# A nanobody against a Rhodococcus DUF4913 protein

The surface that the nanobody covered on the DUF4913 domain-containing protein of Rhodococcus opacus was a patch of helices and loops, with greasy and aromatic side chains alongside polar and charged ones. All structures, and every gain, loss or tie described here, were computed rather than measured.

Target: MNPDGPTPVDVAELLDRIADLEKRLAATGDRQDMFAQALDAFEGAVHSAAAVDVAALAADDKDDTEQDRQPEKIDMAVLYDWVHTHVGKWAQRKIPRSATGTSGMRWCPWWFQHPEAVSRFEALRRAWTVCVRAKDPTAMAVYFRDFYDRTLDALTSETGPFHACSPAGHRDTEFVPIAEPPWEGDPHGPTHTDDVPSRSA

Starting nanobody: QVQLQESGGGLVQPGGSLRLSCAASGSTSSINVYGWYRQAPGKQRELVAAIISGDITAYADSVKGRFTISRDNAKNTVYLQMNSLKPEDTAVYYCTAQVNAGARVYWGQGTQVTVSS

The predicted pose of the binder on its target:
Amino acid sequence: MNPDGPTPVDVAELLDRIADLEKRLAATGDRQDMFAQALDAFEGAVHSAAAVDVAALAADDKDDTEQDRQPEKIDMAVLYDWVHTHVGKWAQRKIPRSATGTSGMRWCPWWFQHPEAVSRFEALRRAWTVCVRAKDPTAMAVYFRDFYDRTLDALTSETGPFHACSPAGHRDTEFVPIAEPPWEGDPHGPTHTDDVPSRSA
Amino acid sequence: QVQLQESGGGLVQPGGSLRLSCAASGSTSSINVYGWYRQAPGKQRELVAAIISGDITAYADSVKGRFTISRDNAKNTVYLQMNSLKPEDTAVYYCTAQVNAGARVYWGQGTQVTVSS
């Protein structure tokens, strides 16, 4: 096997190399344990979520150079799937079949037709992605108490965005915006050209 | 601004098929959701199908399994394939496009579908 035969110096060098390889293997094992913990958290999130967009999670990990200088765009496909999984298929609520003549919670199967619902569910989804990955074992309890319950209560209120809707469908009803008095510096106030009748180009 | 033009409506016998088309023009890259509404005489408009970001589809229970919404991104066109048509499907069908997380919804002019013997 070794016609050139190891010498005492060669054996010592081999032992040093073995020790170095063992140290590197242990460091690799530590990194693998970190990745295993991350994968376990991710797999737990997927099981509780049923359908998480892996590309969106990977993009979040790579955003070191993209500062939050701008609002993030809402990916409607990701949001729809998330709401379907974590609200529509999961939440158990008593919702009347008709909005007319009944009191109680309101729901719209076409919730994405409501801009307020889209915004609130996106905020909820983002809170969920943080809480489900948190190492604090109470993070999900806080999520349900502070974010999920409040979001669902606001949306399903008889005076909320789904007030005219029911499990039978979406009612395309104009929702009168809350009127605000004009104030100085408001771009839509009386001092701006948008409000000046028939004036100059 | 987004403009929508529907076509493909007409008269068809019960059990027949029609394919509606909706050509979108203008600022179409900002559209998140396309939808098809219908309004029968004396009834309120109802949303019957939606396509979200090109491949997620949703249907009203009354049309599920019979209607299929699809999109051709190259043509900026959305389709509603309507099979096994029933007299109760008789309505004006409207295409919609939703932008800015639903803050703006654009409507087409509508196309008549009549299902009658």

Numbering runs sequentially along each chain, without an antibody scheme. Initially, CDR1 and CDR2 covered the target's Met76, Ala77, Tyr80, Trp110 and Phe112, while CDR3 reached Phe112, Gln113 and Val118. The framework made polar contacts with target Gln113, Arg171 and Asp172. Each step applied one or more swaps to the baseline, the best nanobody up to that point.

## Step 1: N32D, A58S and Q98S

These swaps in CDR1, CDR2 and CDR3, respectively, underperformed the starting design in silico. Binder Asn32 had rested on target Met76, Ala58 on Trp110, and Gln98 had hydrogen-bonded to Gln113 and the Phe112 backbone. The variant had no reliable placement. Added polarity beside hydrophobic residues or a shorter reach at 98 might have been responsible.

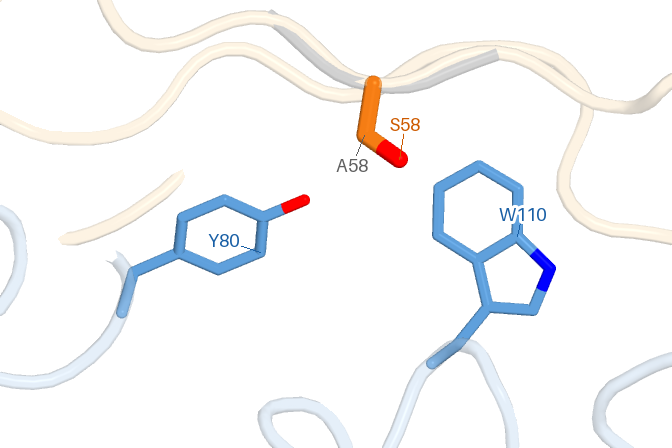
A58S, laid onto the earlier pose near Tyr80 and Trp110, with the old side chain gray, the new one orange and target residues blue. Here and below, any dashes link polar atoms that lie close in one sampled model; the text follows the consensus of the predictions, so the two can differ.

## Step 2: A101Y and A103T

This CDR3 pair was predicted to bind worse than the baseline. Binder Ala101 had lain against target Val118, and Ala103 had grazed Pro115. Both replacements added bulk, but without a trustworthy pose neither could be singled out.

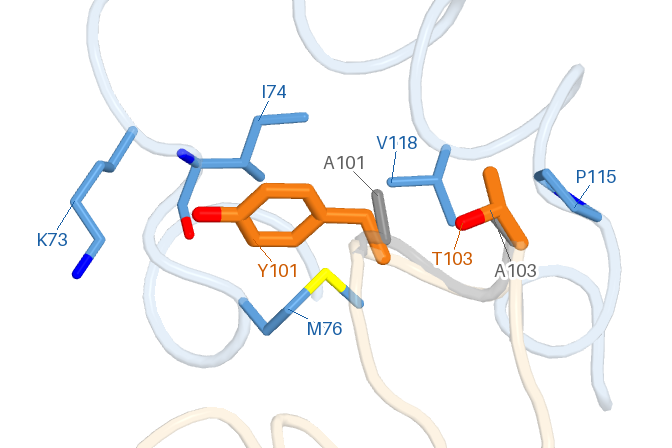
A101Y and A103T, laid onto the earlier pose near target Ile74, Met76, Pro115 and Val118.

## Step 3: Y59W and A103I

Enlarging these CDR2 and CDR3 residues gave a design that scored below the baseline. Binder Tyr59 and Ala103 had only brushed target Trp110 and Pro115, respectively. Larger hydrophobic groups can sometimes fill such gaps, but the modelled complex was too uncertain to show where they went.

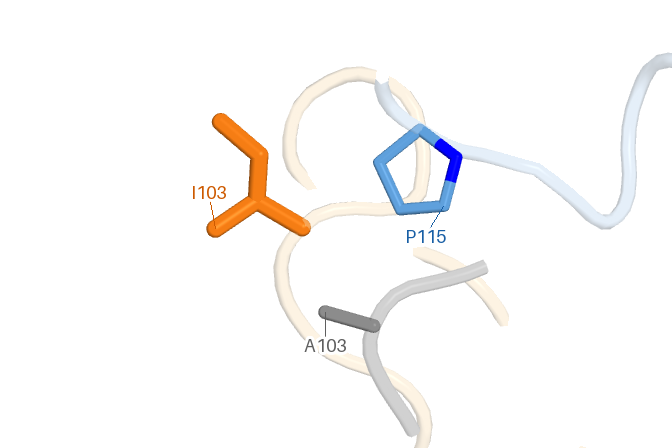
A103I beside target Pro115.

## Step 4: S53R

This lone CDR2 swap was predicted to be strongly deleterious. Binder Ser53 had sat at the edge of target Met76 and Ala77, and the variant found no convincing pose. A long, charged arginine was perhaps awkward beside that nonpolar stretch of helix.

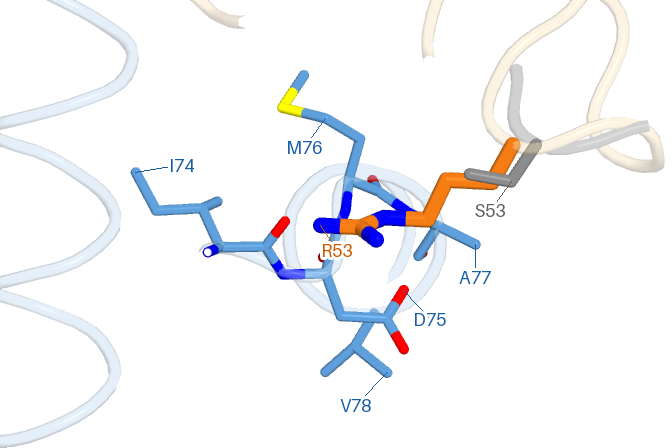
S53R, laid onto the earlier pose near target Asp75, Met76 and Ala77.

## Step 5: D55G, A58P and N100D

With two swaps in CDR2 and one in CDR3, the modelled interface improved, and all three entered the baseline. Where binder Ala58 had met only target Trp110, Pro58 nestled against Tyr80, Trp110 and Phe112. Proline's compact, nonpolar ring suits aromatic faces and also restrains the backbone. Binder positions 55 and 100 had no persistent contact before or after, so proline was the likeliest contributor, though it was not tested alone.

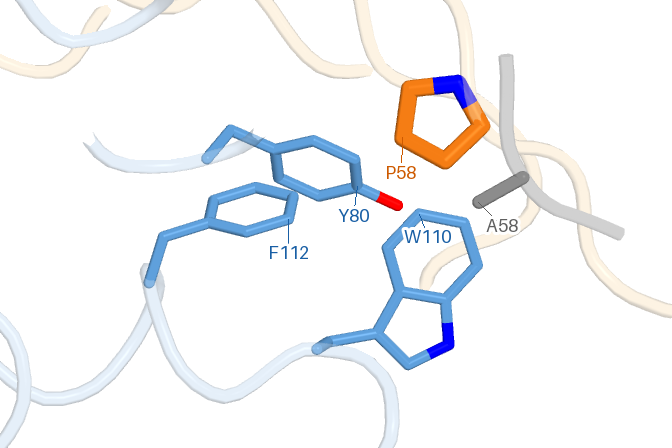
A58P among target Tyr80, Trp110 and Phe112.

## Step 6: N32D, A50R and Y59E

Adding three charges across CDR1 and CDR2 left the design scoring far below the new baseline. Binder Asn32 had contacted target Met76, Ala50 had sat against Phe112, and Tyr59 had skimmed Trp110. No dependable pose emerged. Charged groups are costly to bury against nonpolar surfaces, which could have mattered at any of these sites.

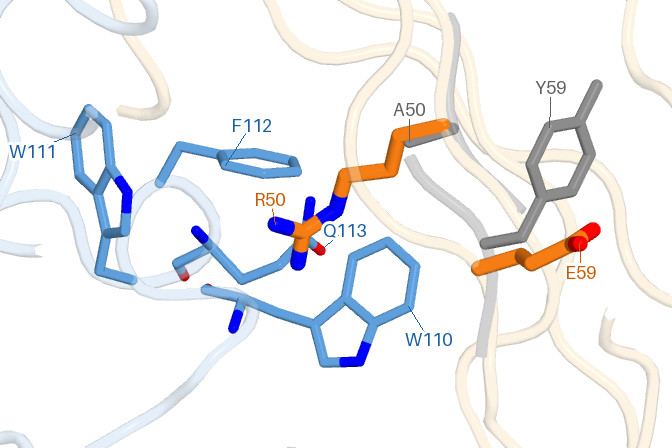
A50R and Y59E, laid onto the earlier pose near target Trp110, Phe112 and Gln113.

## Step 7: A50L

The CDR2 swap A50L was predicted to bind much worse. The binder's alanine methyl had fitted against target Phe112, whereas the leucine variant could not be placed with confidence. Since leucine kept the site hydrophobic, size was the probable problem, consistent with the arginine result.

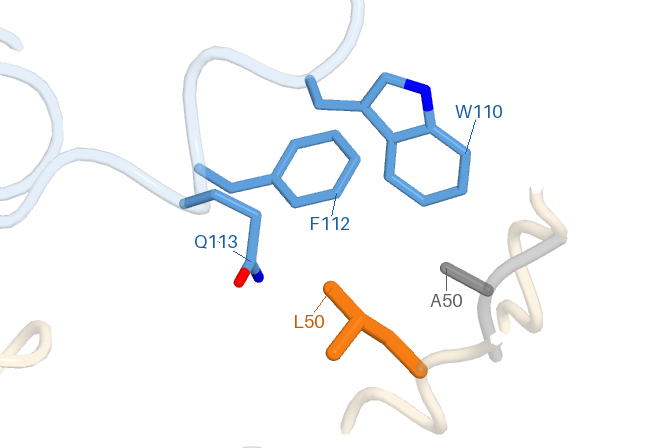
A50L beside target Trp110, Phe112 and Gln113.

## Step 8: Y59G

Removing this CDR2 side chain was predicted to be deleterious. Binder position 59 remained in glancing contact with target Trp110, and binder Val33 even gained packing against Met76, so the contacts did not explain the loss. Tyrosine may have supported the nanobody's own structure.

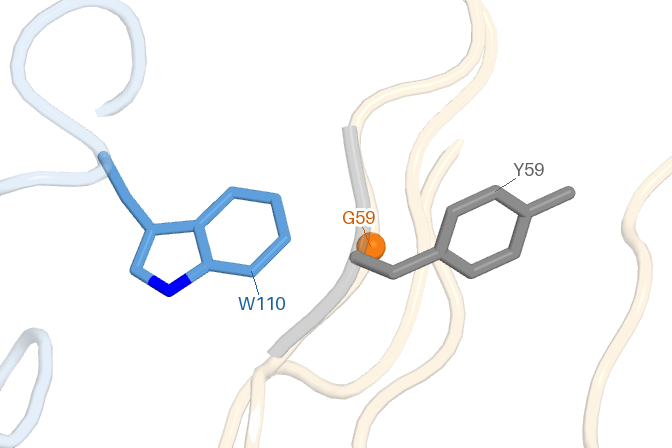
Y59G near target Trp110.

## Step 9: Q98W

With tryptophan at this CDR3 position, the modelled interface deteriorated sharply. Binder Gln98 had hydrogen-bonded to target Gln113 and the Phe112 backbone, while Trp98 merely leaned on Gln113. Nonpolar bulk was apparently a poor substitute for an amide facing these polar groups.

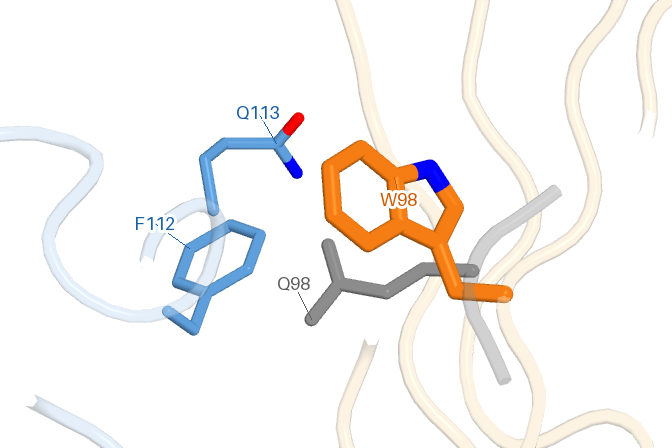
Q98W beside target Phe112 and Gln113.

## Step 10: A101W

This single CDR3 swap underperformed by a wide margin in silico. Binder Ala101 had made a small hydrophobic contact with target Val118, and the variant had no credible pose. The broad indole ring may not have fitted with the loop as it then stood.

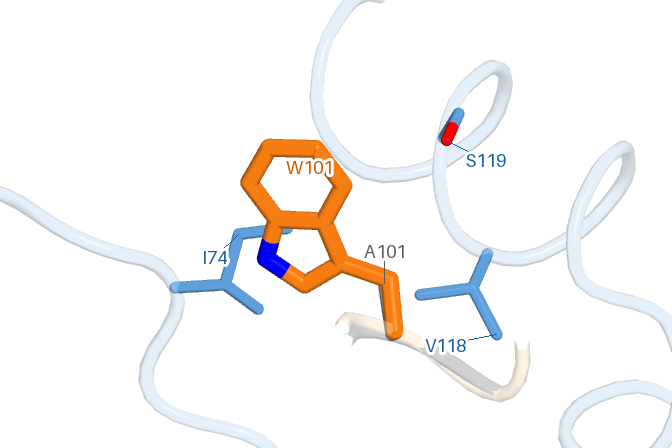
A101W, laid onto the earlier pose near target Ile74, Val118 and Ser119.

## Step 11: Y59W and A101W

Tryptophans in both CDR2 and CDR3 scored far below the baseline. Neither binder Tyr59's light touch on target Trp110 nor Ala101's contact with Val118 had a counterpart that could be trusted, since the pose was uncertain. A101W alone had sufficed for a large predicted loss, so this revealed little about position 59.

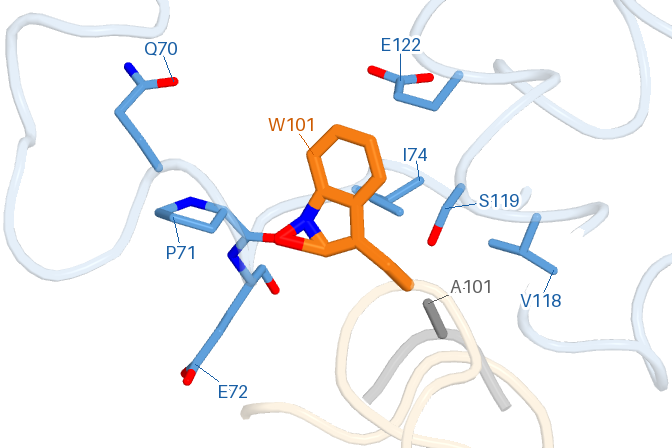
A101W near target Glu72, Ile74, Val118 and Glu122.

## Step 12: Q98N and A101Y

These two CDR3 swaps outperformed the baseline in silico and were carried forward. Binder Tyr101 kept the contact with target Val118, extended it to Ile74 and Met76, and hydrogen-bonded to the Ile74 backbone. The shorter Asn98 held on to target Gln113 but gave up the bond to Phe112. Elsewhere, binder Ala50 gained contact with target Trp110, and Asn32 left Met76.

Tyrosine's ring and hydroxyl suited a greasy patch with an available backbone group. Yet the same swap had been part of the loss in step 2. Asn98 or the step 5 changes may have helped accommodate it, and neither new swap could take sole credit.

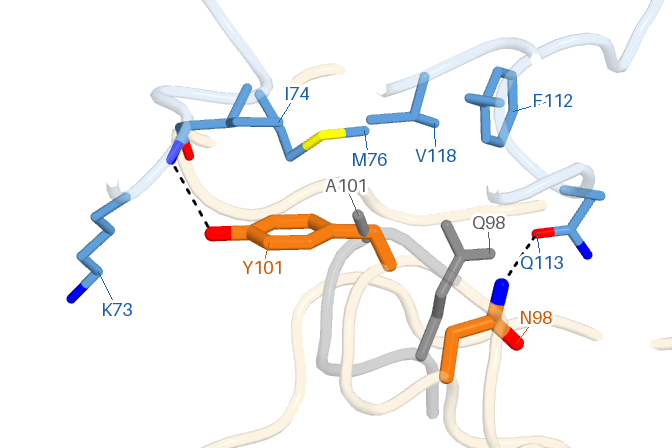
A101Y and Q98N near target Ile74, Met76, Phe112, Gln113 and Val118.

## Step 13: N98H and G102W

The modelled interface deteriorated badly with these two CDR3 swaps. Binder Asn98 had hydrogen-bonded to target Gln113, while Gly102 lay at the fringe of Gln113 and Pro115. The variant's placement was unreliable. Two rings might have crowded the site, or the loop might have needed glycine's flexibility.

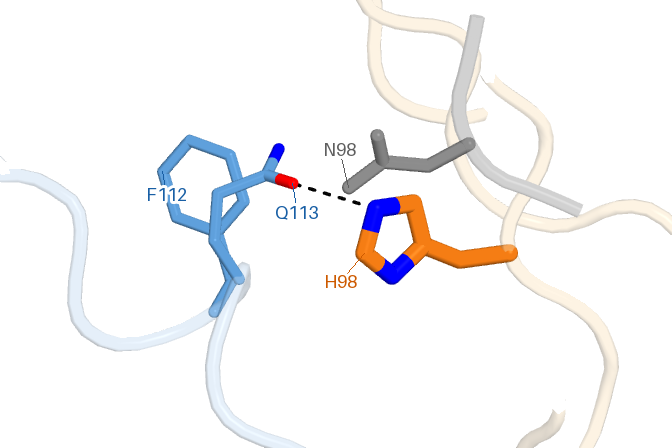
N98H beside target Phe112 and Gln113.

## Step 14: I52M, S53R and Y59W

This CDR2 trio was predicted to bind worse. Binder Met52 retained isoleucine's contacts with target Met76, Tyr80 and Phe112 and added Ala77. Arg53 only grazed target Asp75 and Ala77, forming no salt bridge, and Trp59 stayed peripheral to Trp110. Binder Val33 gained contact with Met76, while Ala50 lost Trp110. These mixed changes gave no clear explanation, although S53R was suspect after step 4.

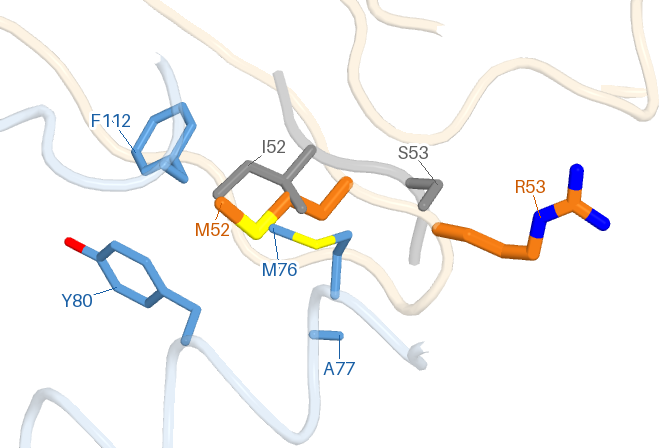
I52M and S53R near target Met76, Ala77, Tyr80 and Phe112.

## Step 15: A103T

On its own, this CDR3 swap was predicted to be beneficial, and it joined the baseline. Binder Ala103 had packed against target Pro115, whereas Thr103 only brushed Pro115 and Phe175, so the contacts did not account for the gain. A small polar side chain may have suited this edge of the interface.

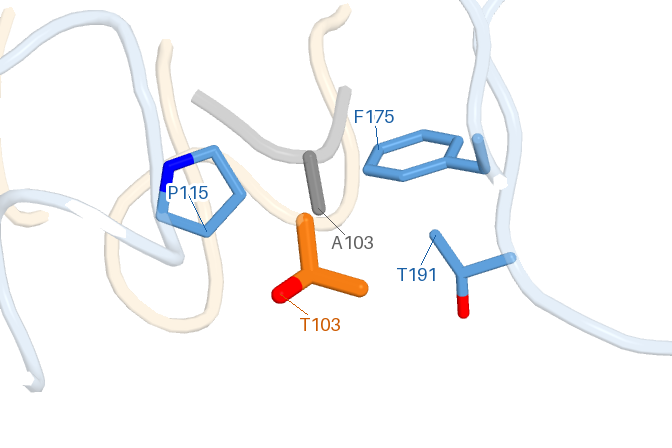
A103T near target Pro115, Phe175 and Thr191.

## Step 16: S53T, N98D and G102K

One CDR2 swap and two in CDR3 together scored far below the baseline. Binder Ser53 had shared a backbone-to-backbone hydrogen bond with target Ala77, which Thr53 lost. Asp98 still bonded to target Gln113. Lys102 went well beyond glycine's light contacts, packing against Gln113 and Pro115 and hydrogen-bonding to both the side chain and backbone of Gln113. The lost backbone bond, partly buried charges or loop strain could have outweighed those additions.

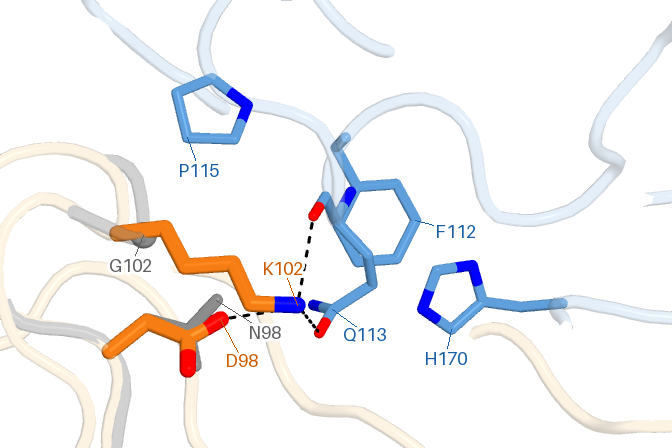
G102K and N98D near target Phe112, Gln113, Pro115 and His170.

## Step 17: N98E and T103V

This CDR3 pair underperformed heavily in silico. Binder Glu98 preserved the hydrogen bond to target Gln113, and Val103 sat more firmly on Pro115 than threonine had, so the contacts offered no obvious cause. As in step 16, an acid at 98 accompanied a large loss, hinting that a neutral amide was preferable, though losing threonine's hydroxyl could also have mattered.

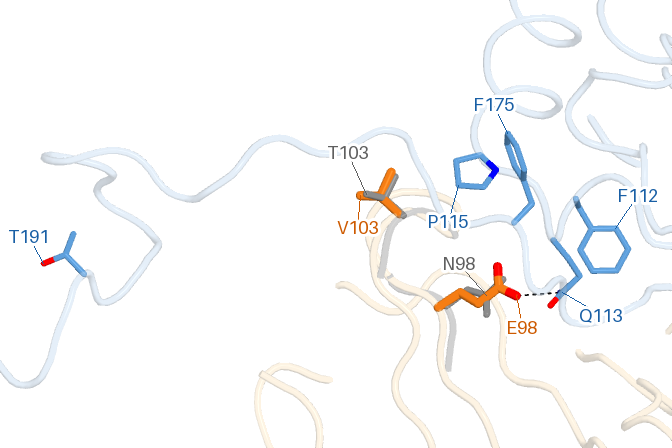
N98E and T103V near target Gln113, Pro115 and Phe175.

## The resulting nanobody

The best design came from step 15 and carried D55G, A58P, Q98N, N100D, A101Y and A103T. It had a confidently modelled interface and was predicted to bind far better than the starting nanobody.

Final nanobody: QVQLQESGGGLVQPGGSLRLSCAASGSTSSINVYGWYRQAPGKQRELVAAIISGGITPYADSVKGRFTISRDNAKNTVYLQMNSLKPEDTAVYYCTANVDYGTRVYWGQGTQVTVSS

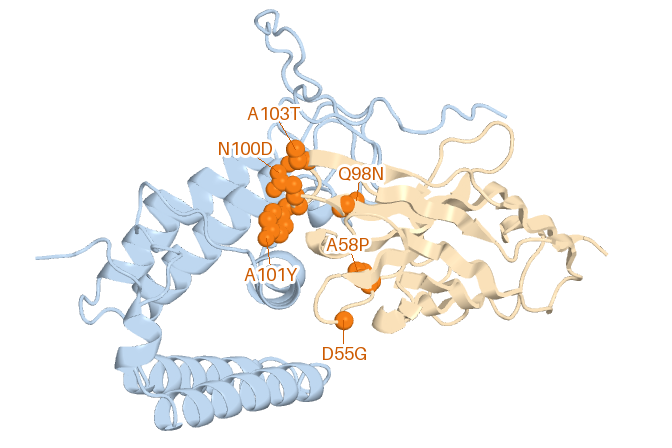
The final complex, with the target pale blue, the binder pale orange and side chains that differ from the start as orange spheres.

## What this target wants

The predictions favored close nonpolar packing over target Met76, Tyr80, Trp110 and Phe112, supplied by binder Val33, Leu47, Ile52, Ile56, a small Ala50 and a compact Pro58. Binder Ser53 added a backbone bond to Ala77. In CDR3, they favored Asn98 facing target Gln113, paired with Tyr101 spanning Ile74, Met76 and Val118, and threonine at 103.

The framework, never varied, also carried the modelled interface. Binder Tyr37 and Gln44 hydrogen-bonded to target Gln113 and Arg171, Arg45 formed a salt bridge with Asp172, and Tyr94 and Trp107 lay against Arg199 and Pro197.

Single swaps argued against leucine at binder position 50, arginine at 53, glycine at 59 and tryptophan at 98 or 101. Combined swaps cast less certain doubt on acids at 32 or 98 and on replacing Gly102. Additional contacts did not guarantee better predicted binding, and a swap found in one losing combination could still be favored in another setting.